Binder variants against a Bacillota competence transcription factor

The target is the competence transcription factor from Bacillota: MYIEKNHYLINQGTYALVASYNEIYQTIIYDQKGTFYSQKRKIDILNEACMHYRMCNYDGSVKAMRKIFGYNKTPVMIGKHGIIATPTKSAKSYDCQFIFLANVLFYEKTPDGLFVEFPNHTRLKLNCSEYTFLEQCKRTTNCANYYYFGLTYIPPKQNKKNI

The starting minibinder is: GALKEFKKIVYDTGNEDLKKVFENLVKNGVLSEKNEKAIKKIVKHLRKAKSKEELLILINQIFLASFRFEGDEVNPEEFEEVENYN

The predicted pose of the binder on its target:
């Protein structure tokens, strides 16, 4: 039976948000307390968390980071203590996975694919290349450094043009 | 010690972004000599990386996990490799 949480609030124990491929549920939520199912889209869950913790919406958070860093597939800064969601592909894609990288215990490259494991032994097969995952890790680290410690260094990467 | 060894690994990547994150983690007390035992385990795991890509992923993951403990000591259980790593 599915454990339903339609009012799930992202927290420090959130591991990942992924597509459920289910007639009823849009999102599987991997959490330290278990696996939950929501009728809400991943973006709606992220948006509610942004409004709760940062008093901004999801679109505004992503737009701000894109303007500052020039990244596509922008990490979502949600809260203190490493509550940051990192997309594996375009956030518009139904199968985009949002990984809370601060909670990843380890990364594993296998013949069957790329995996991450969380402290409660949940394993998740990533749906991106190792190159993409590395880029997303670097982007998330840069955004987190800026977010938590202020403007020590902002690399001007992936900006198209200064107009 | 182990912190100096971790610093060397990060700096030897030649990645200015990782260098700046390391410096900020040290400056803000997230990484310090108080974490020597946890950092020693981290360095041991980093030395087992089989590619530059894997090394960079691991360094970024360690940094991101460290943000969970703003001003606190790094929790070594959060960085332990499962049997797959070795």
């Amino acid at each position: 039976m599915y454990i339903e949480k339609n009012h799930y609030l992202i927290n420090q124990g959130t591991y990942a948000l992924v597509a459920s491929y289910n007639e009823i549920y849009q999102t599987i939520i991997y959490d330290q307390k278990g696996t939950f199912y929501s009728q809400k889209r991943k973006i709606d869950i992220l948006n509610e968390a942004c409004m709760h913790y940062r008093m901004c919406n999801y679109d505004g958070s992503v737009k701000a980071m894109r303007k500052i860093f020039g990244y596509n597939k922008t990490p979502v800064m949600i809260g203190k203590h490493g509550i940051i969601a990192t997309p594996t592909k375009s956030a518009k894609s139904y199968d985009c996975q949002f990984i809370f990288l601060a909670n990843v215990l380890f990364y594993e490259k296998t013949p069957d694919g790329l995996f991450v494991e969380f402290p409660n032994h949940t394993r998740l097969k990533l749906n991106c290349s190792e190159y993409t995952f590395l880029e997303q890790c670097k982007r998330t680290t840069n955004c987190a450094n800026y977010y938590y410690f202020g403007l020590t260094y902002i690399p001007p990467k992936q900006n198209k043009k200064n107009i | 010690g182990a912190l100096k060894e971790f610093k060397k690994i990060v700096y030897d990547t030649g990645n200015e972004d990782l260098k700046k994150v390391f410096e900020n983690l040290v400056k803000n007390g997230v990484l310090s000599e108080k974490n020597e035992k946890a950092i020693k385990k981290i360095v041991k795991h980093l030395r087992k990386a089989k590619s530059k890509e894997e090394l960079l992923i691991l360094i970024n993951q360690i940094f991101l996990a460290s943000f969970r403990f703003e001003g606190d000591e790094v929790n070594p259980e959060e960085f332990e490799e499962v049997e797959n790593y070795n």

All structures and changes in binding described here are computed predictions, not measurements.

1. Can L64S be regarded as beneficial for engaging the target? No, it is predicted to be highly detrimental. L64, in binder helix 4, rests against the target's L101, T140 and T141. With serine, the binder cannot be placed reliably, so lost nonpolar packing is only a possible cause. The starting design stays.

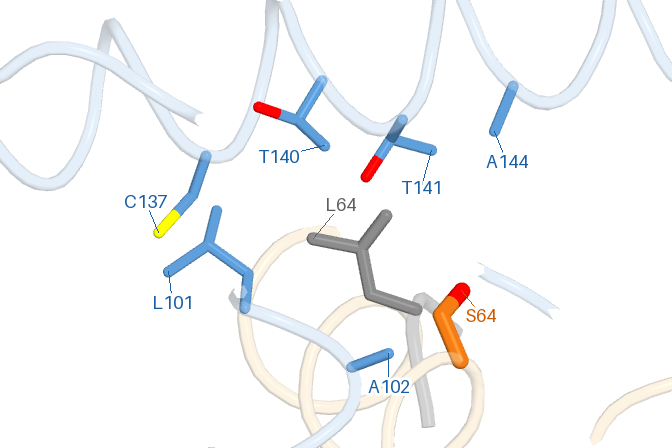
L64S is shown with the old side chain gray, the new one orange, and target residues including L101, T140 and T141 blue. Each close-up shows one of several predicted models, with close polar atoms joined by dashes; some don't hold up in repeat predictions, and the text doesn't count them.

2. Should L64F+E70H be avoided? Yes, predicted binding drops sharply. Beforehand, L64 meets the target's L101, T140 and T141, and loop residue E70 meets its Y148. The variant yields no trustworthy pose and is dropped, with neither swap singled out as the cause.

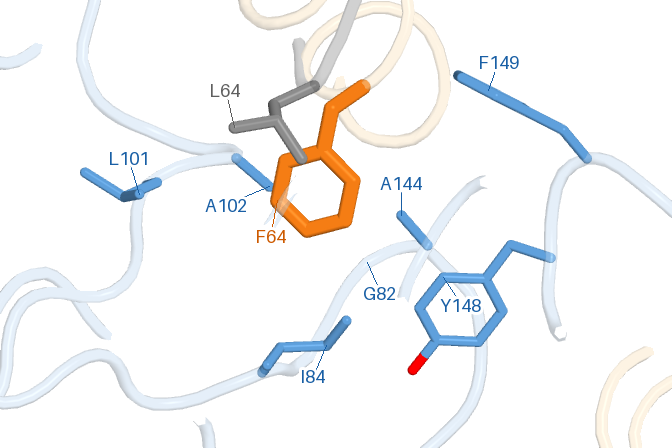
L64F is shown with target residues including I84, L101 and A102.

3. True or false: Q61L strengthens binding? True, predicted binding improves greatly. In helix 4, glutamine only grazes the target's V104, F106, Y107 and F133, whereas leucine settles against its L101 and V104. A nonpolar side chain probably suits this hydrophobic patch better than an amide does. Q61L is carried forward.

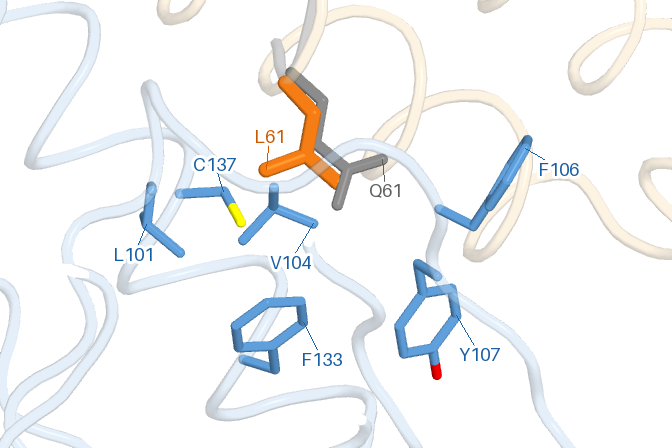
Q61L is shown with target residues including L101, V104 and F133.

4. Can N24S+E70W be considered beneficial? No, it is predicted to be inconsequential. In helix 2, serine gives up N24's hydrogen bond to target N145 and its contact with F149. Tryptophan keeps E70's packing against target Y148 and F149 but loses a backbone hydrogen bond to H81. Neither swap is kept.

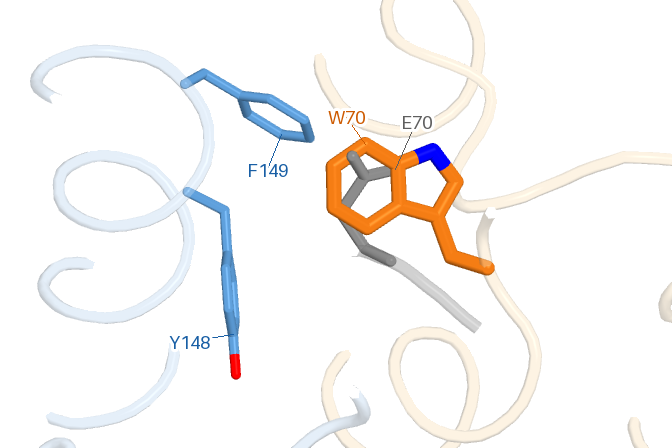
E70W is shown with target Y148 and F149.

5. Should F67I be avoided? Not necessarily; it is predicted to be neutral. In helix 4, F67 lies against the target's A144, N145, Y148 and F149 and makes a backbone hydrogen bond with its G82. Isoleucine retains only the A144 and Y148 contacts, suggesting that a smaller hydrophobic group can suffice. F67 stays.

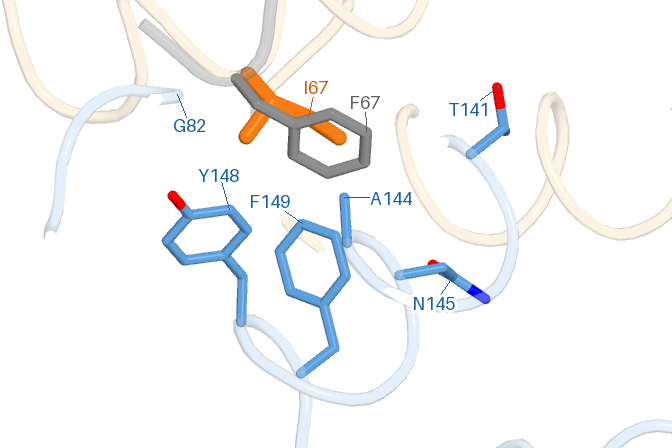
F67I is shown with target residues including A144, Y148 and F149.

6. True or false: K20E+E70V strengthens binding? True, modelled binding improves. K20, in helix 2, has no steady partner, but glutamate accepts a hydrogen bond from target N145. Valine keeps the loop against the target's aromatic Y148 and F149, without the backbone bond to H81. Either swap could be responsible, and both are carried forward.

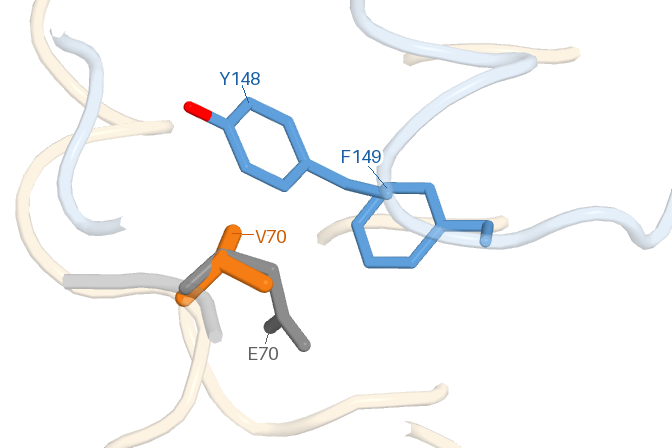
E70V is shown with target Y148 and F149.

7. Can L25W+N28G be regarded as helpful? No, it is predicted to be detrimental. Both original helix 2 residues lean on target F149. Tryptophan also reaches the target's A144 and N145, while glycine nearly loses touch. The binder shifts, breaking the hydrogen bonds from its D17 and E20 to target N142 and N145, respectively. Added bulk or a glycine-loosened helix might explain this, and the pair is dropped.

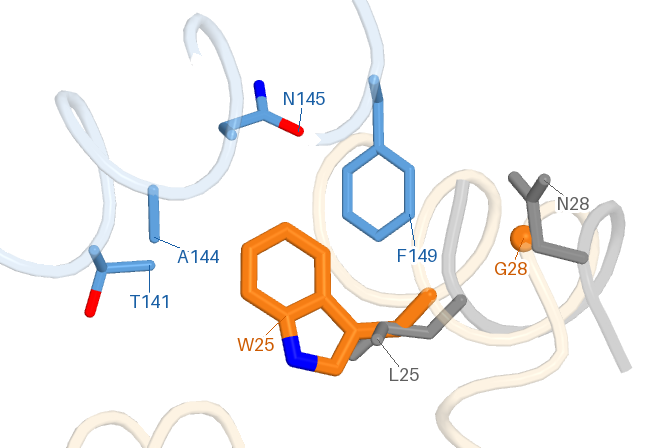
L25W+N28G is shown with target T141, A144, N145 and F149.

8. Should E83F be avoided? No, it boosts predicted binding. The loop glutamate has no lasting target contact, and phenylalanine merely brushes target L105. Elsewhere, binder H45 meets target F106 and binder R68 hydrogen-bonds to target N103, although binder E53 nears the like-charged target E130. The benefit may therefore be indirect. E83F joins the best design so far.

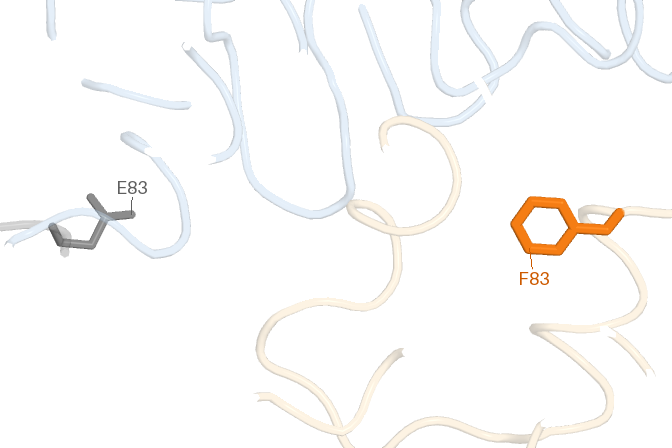
E83F is shown with the old binder laid onto the new pose and no target residue close enough to draw.

9. True or false: N28A+N84D strengthens binding? False; predicted binding is essentially unchanged. Alanine preserves N28's contact with target F149, so the amide seems dispensable. Loop position 84 skims target L105 before the swap, and both L105 and F106 afterward. Neither swap is adopted.

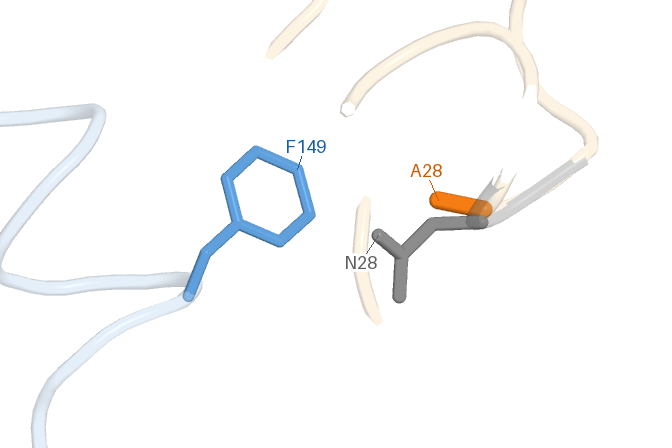
N28A is shown with target F149.

10. Can L64N be counted as beneficial? No, its computed effect is negligible. Asparagine stays against target L101 and hydrogen-bonds to T141, perhaps offsetting lost packing against A102 and T140. Polarity alone thus cannot explain the serine result, though the swaps adopted since then may also make this position more forgiving. L64 stays.

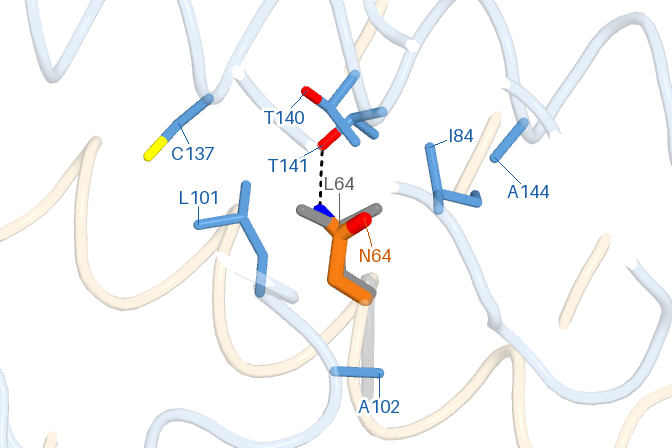
L64N is shown with target residues including L101, A102 and T141.

11. Should N60T be avoided? Not necessarily; the prediction is neutral. Both side chains sit in helix 4 against the target's C137 and K138. Threonine replaces the hydrogen bond to target T141 with packing, apparently an even trade. N60 is retained.

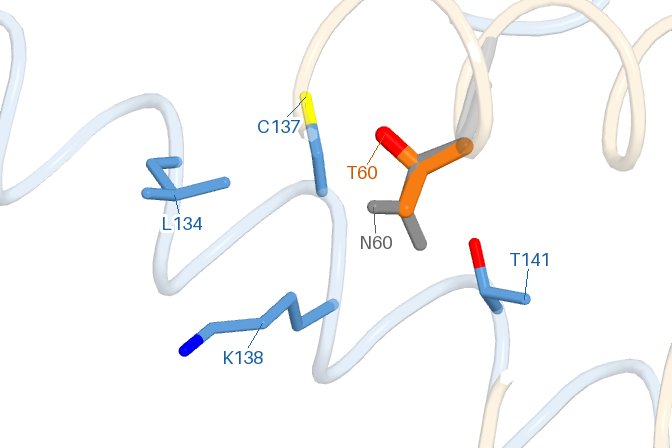
N60T is shown with target L134, C137, K138 and T141.

12. True or false: L64V strengthens binding? False; modelled binding stays about level. Valine reaches the same target residues as leucine, L101, A102, T140 and T141, while binder L61 and A65 gain contacts with target C137 and A102, respectively. A smaller aliphatic side chain seems adequate, but the swap is not kept.

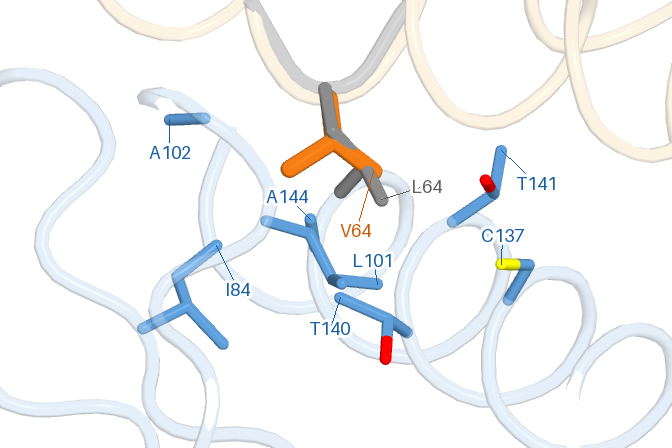
L64V is shown with target residues including L101, A102 and T140.

13. Can N28S+L56D be regarded as beneficial? No, it is expected to make little difference. Serine still touches target F149, and aspartate, in helix 4, takes over leucine's contact with target L134. Tolerance of a charge suggests that position 56 is partly exposed to water. The best design so far stands.

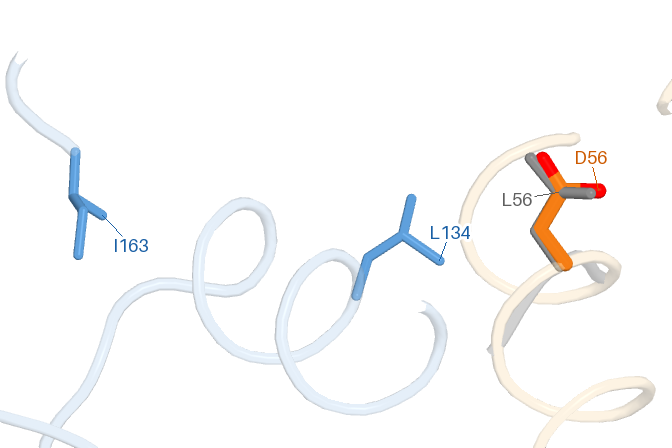
L56D is shown with target L134 and I163.

14. Should E53I+L64F be avoided? Yes, predicted binding drops. In helix 4, isoleucine removes a negative charge beside target E130 and adds contact with L134. Phenylalanine keeps leucine's partners and adds target C137, but binder E20 and F67 both lose their hold on target N145. Both variants containing L64F fare badly, which hints at crowding, though neither isolates it. The pair is discarded.

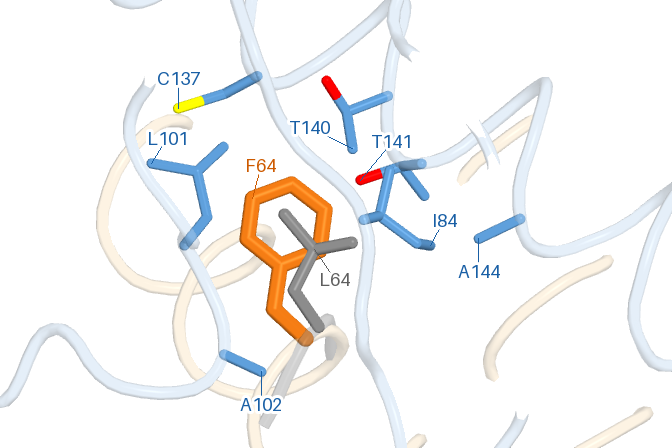
L64F is shown with target residues including L101, C137 and T141.

15. True or false: V21H strengthens binding? False; computed binding hardly moves. In helix 2, histidine keeps valine's contacts with target T141 and N145 and adds a hydrogen bond to N142. Binder D17 stops packing against that asparagine and binder E20 loses its bond to target N145, so gains and losses may cancel. V21 stays.

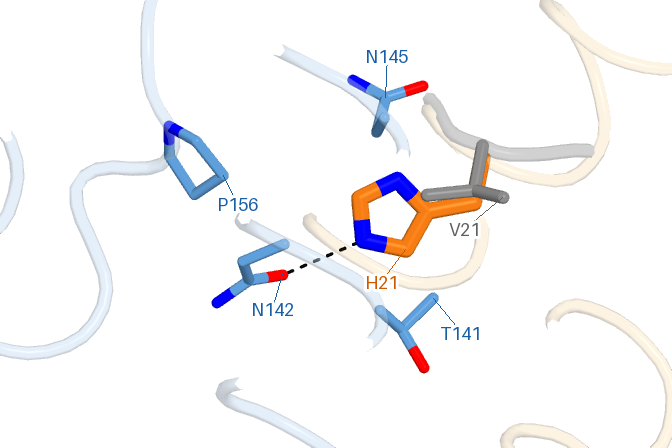
V21H is shown with target T141, N142, N145 and P156.

16. Can L58I+R68T be considered helpful? No, it is predicted to be inconsequential. In helix 4, position 58 loses only a glancing touch with target Y107. Threonine gives up R68's hydrogen bond to target N103 and contact with A102, but stays against H81 and bonds to it through the backbone, possibly compensating. Neither swap is kept.

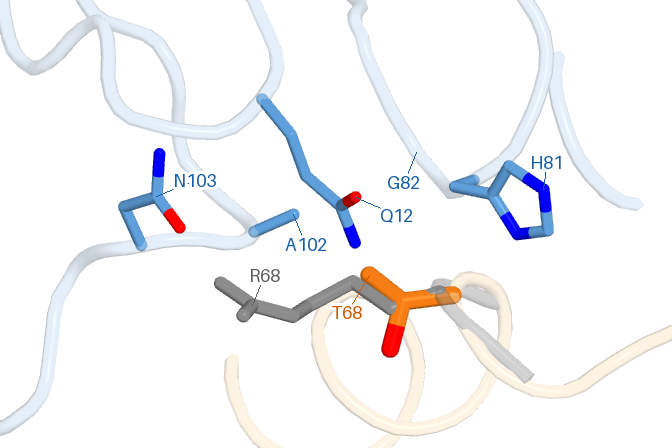
R68T is shown with target residues including H81, A102 and N103.

17. Should E20Y be avoided? Not necessarily; predicted binding is much the same. Tyrosine loses glutamate's hydrogen bond to target N145 and only skirts that residue and L151. The bond therefore seems dispensable, a reason not to assume it explains the gain from K20E+E70V. E20 stays.

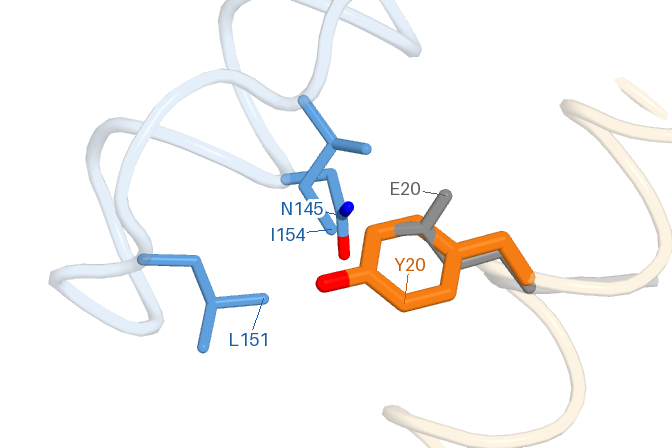
E20Y is shown with target N145, L151 and I154.

The best design overall carries K20E+Q61L+E70V+E83F and is predicted to bind far better than the start, with a confidently modelled interface: GALKEFKKIVYDTGNEDLKEVFENLVKNGVLSEKNEKAIKKIVKHLRKAKSKEELLILINLIFLASFRFVGDEVNPEEFEEVFNYN

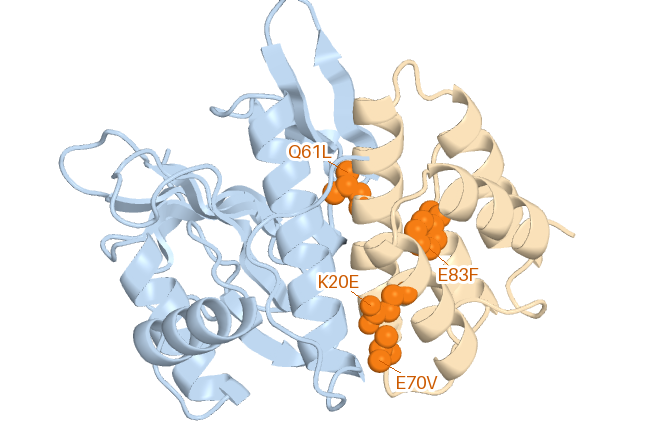
The final complex is shown with the target pale blue, the binder pale orange, and side chains that differ from the start as orange spheres.

The predictions favor a largely hydrophobic face on binder helix 4. The clearest preference is for leucine over glutamine at 61, against target L101 and V104. Alongside it, binder I57 meets target Y107, F133 and L134, and phenylalanine or isoleucine at 67 covers target A144 and Y148. Position 64 suits a medium-sized side chain, with leucine, valine and asparagine comparable in the improved design, while asparagine or threonine at 60 serves against target T141.

Binder helix 2 supplies packing against target F149 and hydrogen bonds to N142 and N145, though neither bond to N145 appears essential alone. The predictions also favor binder E20 with V70, as a pair, and phenylalanine at 83, despite its scant direct contact. Binder positions 21, 28, 56 and 68 tolerate some polar replacements. The changes to avoid are serine at 64, at least in the starting design, probably phenylalanine there too, and the combination L25W+N28G.